Engineer: The target is a DUF2769 domain-containing protein from Methanobacteriaceae.

Target sequence: MDKFEELIAELNELSDEDKNQRIRELEADCVCPICPTFNQCAKDAGENIFCLKEESNCINTEKGCMCPTCPFAAAYKIGVIHNFYCKRGGELKQREG

Starting minibinder: SFQEKYFEALKNKDLEALMDLIMEFIYNEIKDDKDLAIETFKRLAEFLLKRMFKLSEKTTKEKVEKYADAFVKRYLN

Backbone model:
């Protein structure tokens, strides 16, 4: 298991409340809100950390991907092979094909 | 690899290496839109300085402007 898969396993063992708190902590290192592809619709919807969650309901146009400069993505060694999680789907979804 | 250099610079709190890495990355990633590249650089630099280096609002603003000017001169002339 790589570091990202270990994180997913840890999250899945938490209660919903503890999982949400852990995700809020991880969101502090997320660069999605400063990404050029991030838009006002996503901001108003409170969408963030798409690599861990799922693709946006708001984002339709890819304008550059900042995931390689994301402290969260770097710590969990994602954001290089797969990218544009906001448009194309989260890391697990993209790993499946 | 870029991500390995980036993470190493973050770990070592090597501000100059981080700024150099994100300048090159943003220049190559955001094609044909200089205004968007500059704005993205400023936002990412501000995020890193405040989140990773815990700098004050005043110091962050000063450094962001300095590095943004360098970005423009090196890559966007």
């Amino acid at each position: 298991m790589d570091k990202f898969e270990e994180l997913i396993a840890e999250l899945n063992e938490l209660s919903d409340e503890d999982k949400n708190q852990r995700i809020r902590e991880l969101e502090a290192d997320c660069v999605c809100p400063i990404c050029p592809t991030f838009n006002q619709c996503a901001k108003d919807a409170g969408e963030n950390i798409f690599c861990l969650k799922e693709e946006s309901n708001c984002i339709n146009t890819e304008k550059g991907c900042m995931c390689p400069t994301c402290p969260f993505a770097a710590a969990y060694k994602i954001g290089v092979i797969h990218n544009f999680y906001c448009k194309r789907g989260g890391e697990l979804k993209q790993r499946e094909g | 690899s870029f991500q390995e250099k980036y993470f190493e610079a973050l770990k070592n709190k090597d501000l100059e290496a981080l700024m150099d890495l994100i300048m090159e990355f943003i220049y190559n990633e955001i094609k044909d839109d200089k205004d968007l590249a500059i704005e993205t650089f400023k936002r990412l630099a501000e995020f890193l300085l405040k989140r990773m280096f815990k700098l004050s609002e005043k110091t962050t603003k000063e450094k962001v402007e300095k590095y943004a000017d360098a970005f423009v001169k090196r890559y966007l002339n």

Analyst: All structures and binding effects here are computed predictions, with no experimental measurements behind them.

Engineer: How should E29Q, in the binder's second helix, rank against the starting sequence?

Analyst: Level with it in predicted binding. Glutamine keeps glutamate's hydrogen bond to the backbone of target C65, while its packing shifts from target G64 and C65 to M66. The negative charge therefore seems dispensable. The starting design remains the parent sequence.

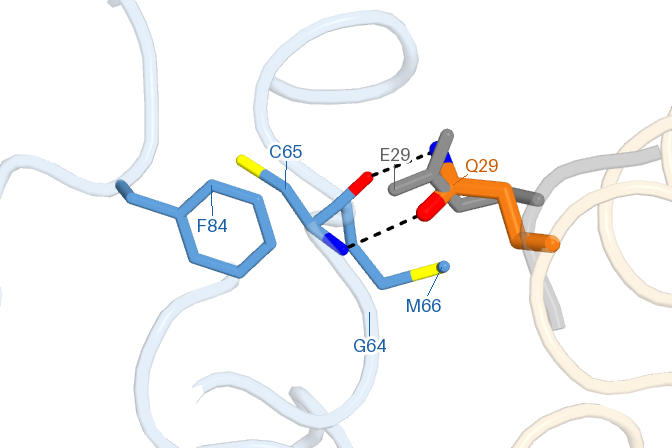
E29Q beside target G64, C65 and M66, with the old side chain gray, the new one orange and target residues blue. Each close-up shows one of several predicted models, with close polar atoms joined by dashes; the text follows the consensus of the predictions, so the two can differ.

Engineer: Might F47I, in the third helix, be expected to bind more poorly?

Analyst: Yes, poorer binding is expected. Phenylalanine lies against target D29, V31 and P71, whereas isoleucine reaches only I34. Binder R51 also loses its salt bridge to target D29 and its packing on A28. A shorter, branched side chain probably cannot span the surface the ring covers.

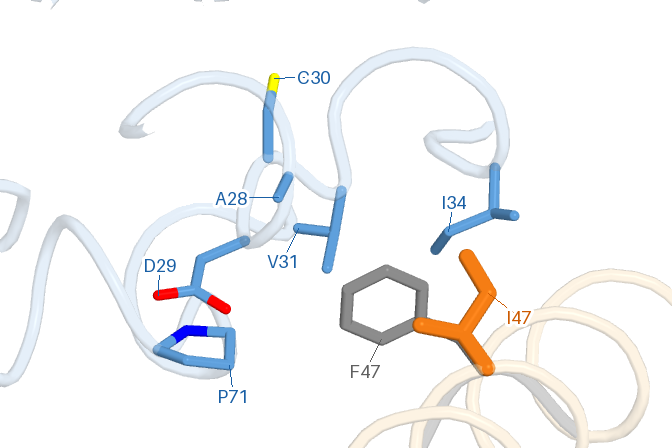
F47I with target D29, V31, I34 and P71.

Engineer: Imagine only R43K, in that same helix. How would affinity compare?

Analyst: Predicted affinity is roughly unchanged. Lysine, also long and positively charged, rests against target I34 as arginine does.

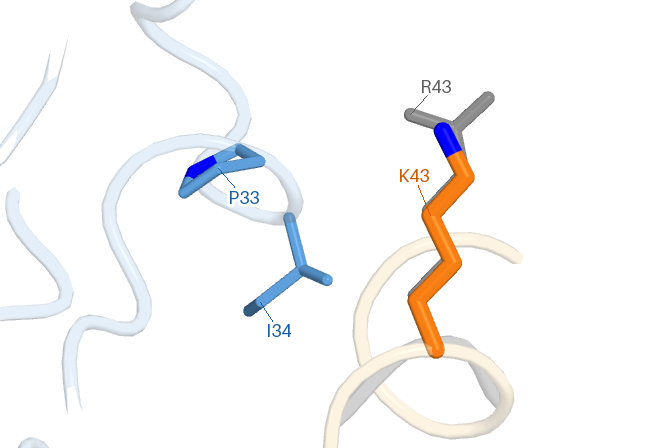
R43K with target P33 and I34.

Engineer: True or false: R43M strengthens binding.

Analyst: False; modelled binding gets weaker. Methionine removes the charge but still meets target I34, so the contacts don't explain the drop.

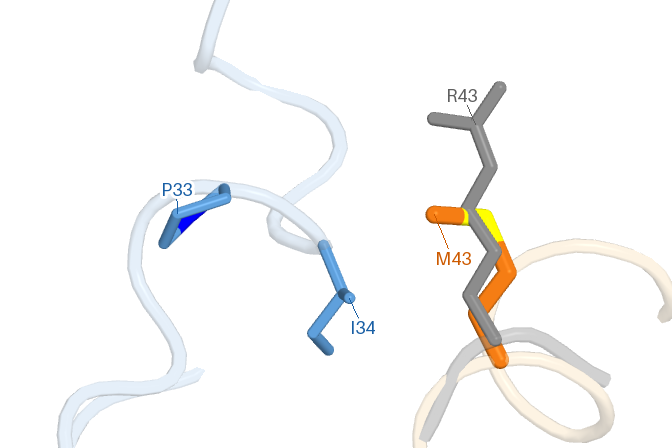
R43M near target P33 and I34.

Engineer: Good or bad for binding: R43Y?

Analyst: Bad, by prediction. Tyrosine also keeps the contact with target I34. Its rigid ring may fit less comfortably, though nothing in the contacts shows that.

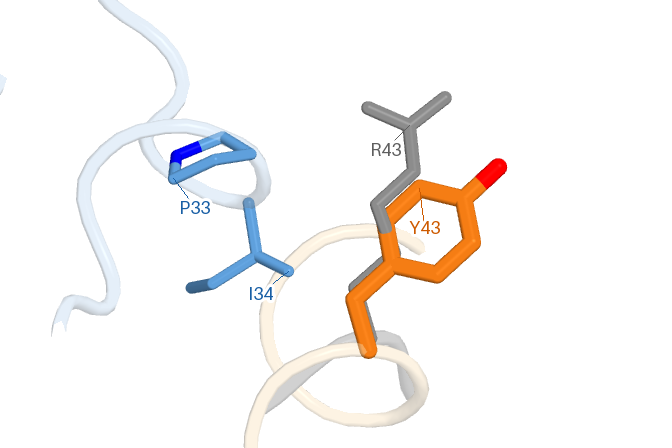
R43Y alongside target P33 and I34.

Engineer: Does Q3F, in the first helix, lose affinity?

Analyst: No, computed affinity is preserved. Phenylalanine still covers target A74 and V80 but cannot make glutamine's hydrogen bond to the I78 backbone. Either that bond adds little or the larger nonpolar surface compensates. The parent sequence is still the starting one.

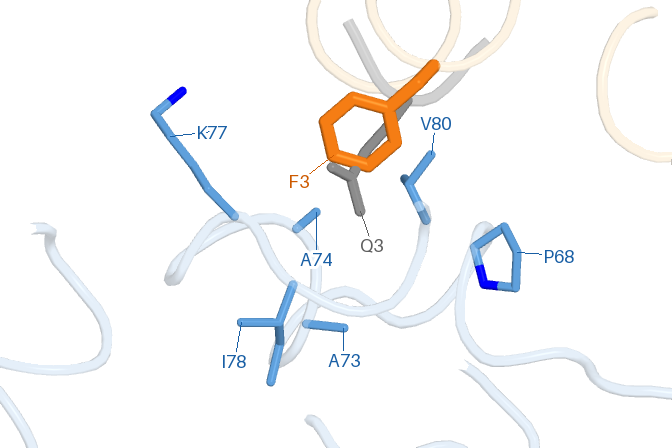
Q3F with target A74, I78 and V80.

Engineer: Where should E29Y rank against the parent sequence?

Analyst: Below it in predicted binding. Tyrosine retains the packing on target G64 and C65 and the backbone hydrogen bond, but binder I30 loses touch with target P36. Since glutamine is tolerated, bulk is a likelier cause than lost charge.

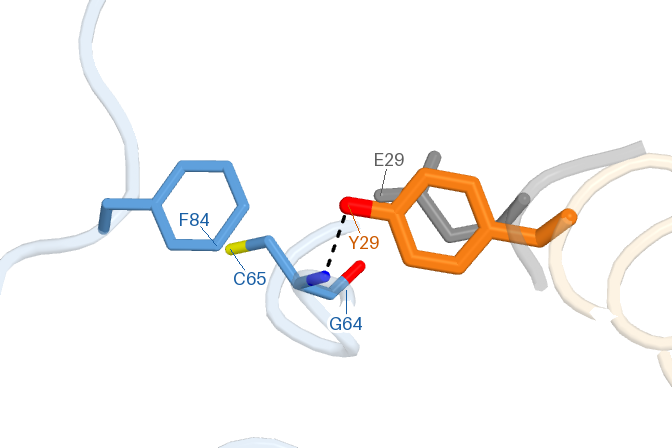
E29Y with target G64, C65 and F84.

Engineer: Might R51H, in the third helix, bind more poorly?

Analyst: No; predicted binding is similar. Arginine packs against target A28, hydrogen-bonds to its backbone and forms a salt bridge with target D29. Histidine only grazes A28, so those interactions appear dispensable in this design.

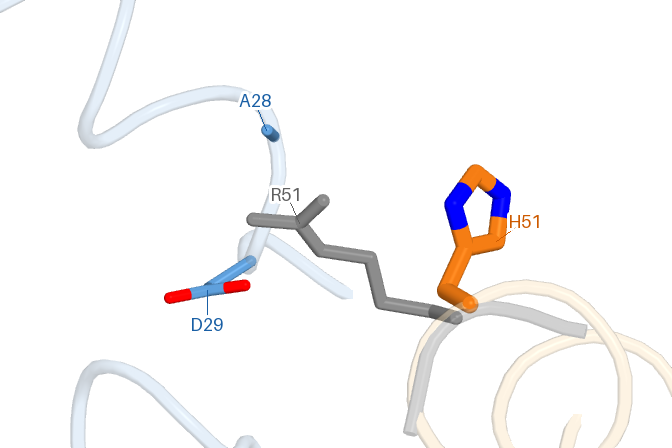
R51H with target A28 and D29.

Engineer: Suppose the only change is L48I, also in the third helix. How does affinity compare?

Analyst: It is expected to be comparable. Both isomers only brush target P71, so moving the branch point probably matters little. Binder R43 gains a hydrogen bond to the target P33 backbone, without evident benefit.

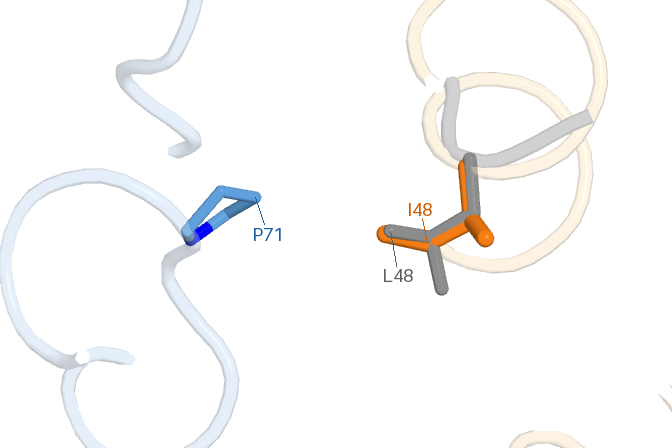
L48I beside target P71.

Engineer: True or false: F2P, at the start of the first helix, strengthens binding.

Analyst: False; modelled binding is essentially unchanged. The ring's packing on target P68 and T69 disappears, and proline makes no lasting contact. Binder T40 picks up target P36 and binder F47 picks up C30, which may compensate. Proline is also generally tolerated where a helix begins.

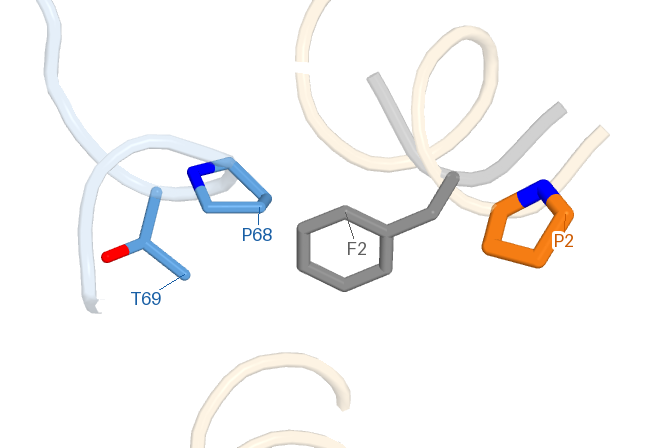
F2P with target P68 and T69.

Engineer: Is I30L, in the second helix, good or bad for binding?

Analyst: Good, according to the predictions. Leucine keeps isoleucine's contact with target P36 and also reaches M66. Elsewhere, binder I22 settles against target T69, binder L48 against P71, and binder R43 bonds to the P33 backbone, while binder E29 loses its packing on C65. Branching farther from the backbone may let leucine fit this nonpolar patch better. The I30L design becomes the parent sequence.

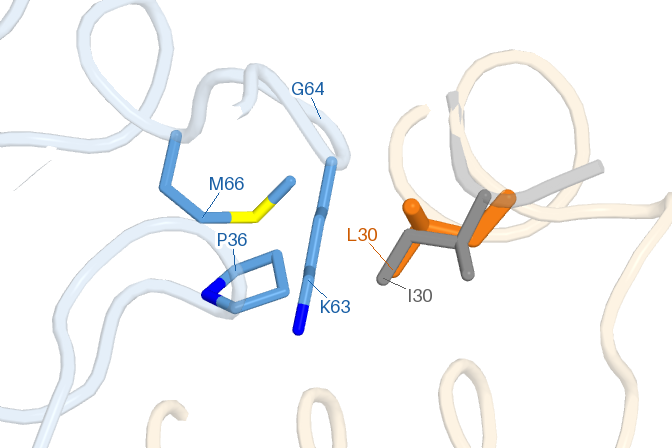
I30L with target P36 and M66.

Engineer: Does Y6E, in the first helix, lose affinity relative to that parent?

Analyst: Yes, a loss is predicted. Tyrosine packs against target T69 and A74 and hydrogen-bonds to the T69 backbone; glutamate keeps only the T69 packing. Binder F7 also lets go of target A74 and A75, and binder L10 of P71. Replacing a ring with a charge seems to loosen this helix from a largely nonpolar surface.

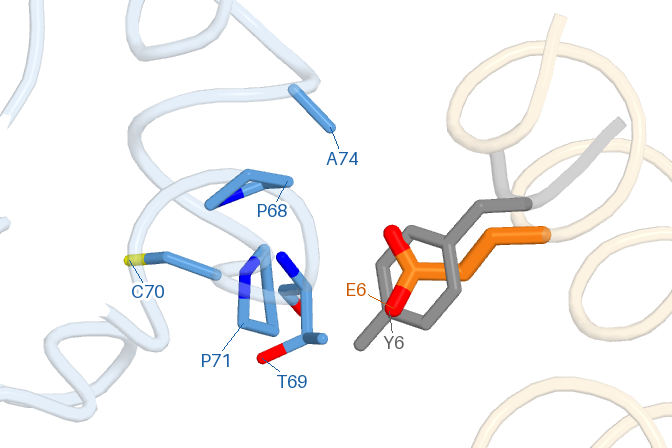
Y6E with target T69, P71 and A74.

Engineer: How should R51K rank against the parent sequence?

Analyst: Below it in computed binding. Lysine keeps the charge but loses the salt bridge to target D29 and the bond to A28, which it hardly reaches. Binder L48 also slips off target P71. Histidine gives up the same arginine contacts without penalty in the earlier parent, so their loss alone is an uncertain explanation.

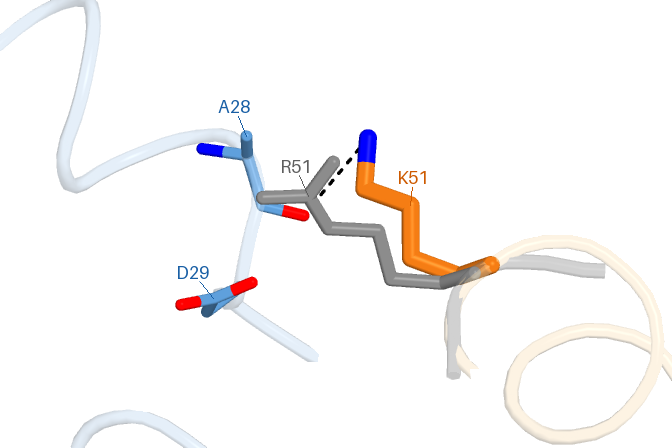
R51K near target A28 and D29.

Engineer: Would you expect R43L to bind more poorly?

Analyst: No; binding is predicted to be similar. Leucine stays against target I34 and gives up the hydrogen bond to the P33 backbone. Neither that bond nor a positive charge looks essential here, and why leucine fares better than methionine is unclear, particularly as their parents differ.

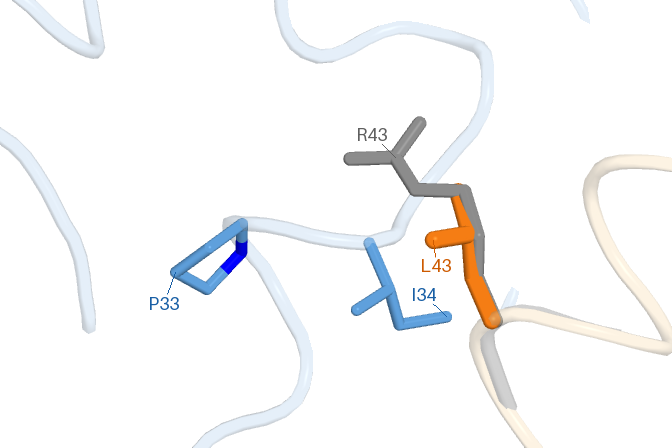
R43L with target P33 and I34.

Engineer: Imagine the parent sequence with just L48Y. How would affinity compare?

Analyst: Predicted affinity is lower. Tyrosine keeps leucine's contact with target P71 and adds a hydrogen bond to the T69 backbone, but the first helix's contacts rearrange. Binder Q3 trades target A74 and I78 for a backbone bond to P68, and binder F7 trades A75 for K77. The larger ring may displace its neighbours at a cost the new bonds cannot repay.

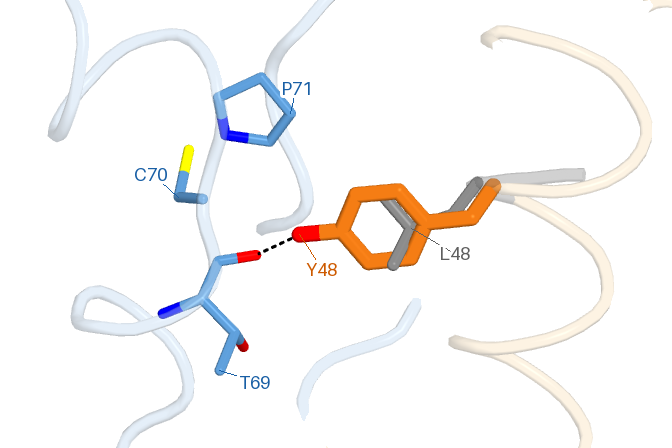
L48Y with target T69, C70 and P71.

Engineer: True or false: Y6F strengthens binding.

Analyst: True, modelled binding improves. Phenylalanine keeps the packing on target T69 and A74 while dropping the hydrogen bond to the T69 backbone. Taken with Y6E, this suggests the ring is what counts, and that the hydroxyl may cost more to pull from water than its bond returns. The parent sequence now carries Y6F/I30L.

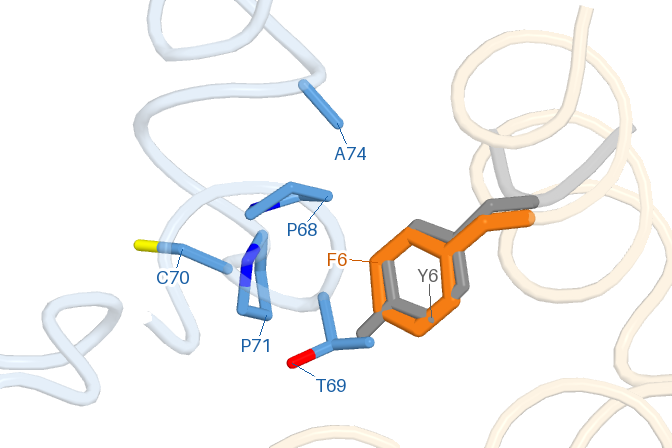
Y6F beside target T69, P71 and A74.

Engineer: Good or bad for binding: F25H, in the second helix?

Analyst: Neither, as predicted. Histidine preserves the ring's contacts with target M66, P68 and T69 and adds a hydrogen bond to the C65 backbone. That gain may merely offset the cost of burying a more polar ring.

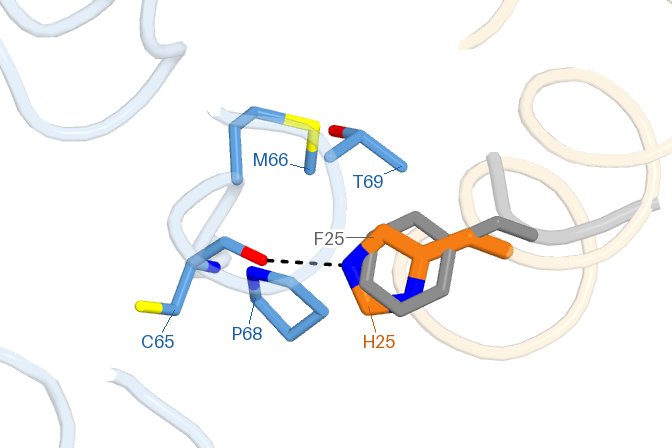
F25H with target C65, M66, P68 and T69.

Engineer: Does F53L, in the third helix, lose affinity?

Analyst: No, affinity is expected to hold. Neither side chain has a persistent contact with the target. Binder R51 loses its salt bridge to target D29, again suggesting that this pairing is optional.

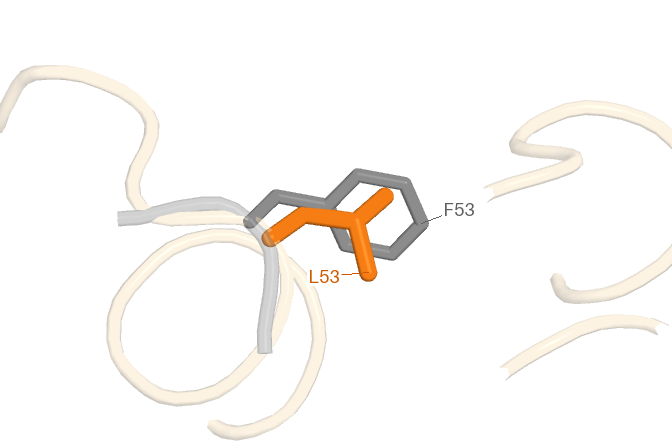
F53L, with no target residue close enough to be drawn.

Engineer: How should E57K, in the fourth helix, rank?

Analyst: Level with the parent sequence in predicted binding. Neither glutamate nor lysine engages the target steadily, which probably explains why reversing the charge has little effect.

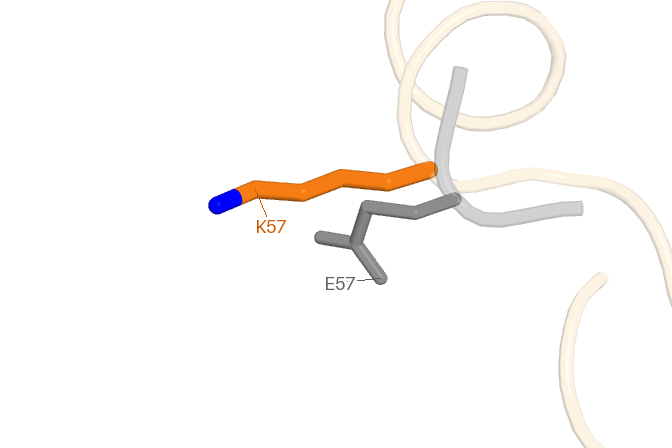
E57K, with no target residue near enough to show.

Engineer: Which design is best overall?

Analyst: Y6F/I30L, the only substitutions carried forward. It is predicted to bind far better than the starting design, with a confidently modelled interface.

Final sequence: SFQEKFFEALKNKDLEALMDLIMEFIYNELKDDKDLAIETFKRLAEFLLKRMFKLSEKTTKEKVEKYADAFVKRYLN

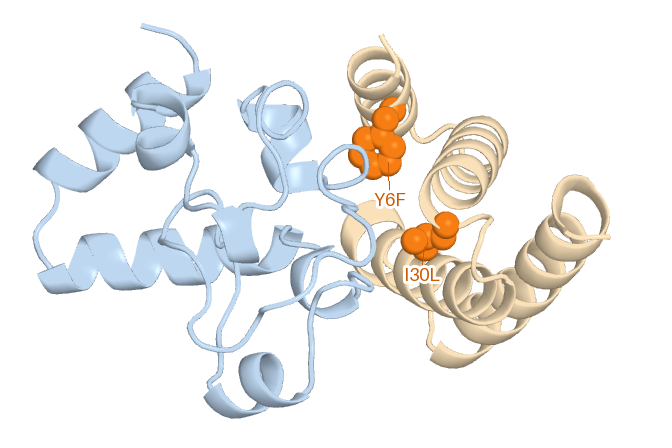
The final complex, with the target pale blue, the binder pale orange and the substituted side chains, F6 and L30, as orange spheres.

Engineer: What does this target want from a binder?

Analyst: The predictions favor well-fitted nonpolar side chains across three helices. They prefer phenylalanine at binder position 6 against target T69 and A74, leucine at 30 against P36 and M66, and phenylalanine at 47 across D29, C30, V31 and P71. Binder F7, L10, I22, L36, T40, L44 and M52 complete the modelled packing, though none is varied here.

Other binder positions allow some choice: glutamate or glutamine at 29 to bond with the target C65 backbone, phenylalanine or histidine at 25, and leucine or isoleucine at 48. Position 43 accepts arginine, lysine or leucine against target I34, and 51 accepts arginine or histidine. Positions 2, 3, 53 and 57 each tolerate the one substitution tried.

The predictions disfavor glutamate at 6, isoleucine at 47, tyrosine at 29, 43 or 48, methionine at 43 and lysine at 51. An extra hydrogen bond is no guarantee of a gain; the shape of the packing appears to matter more.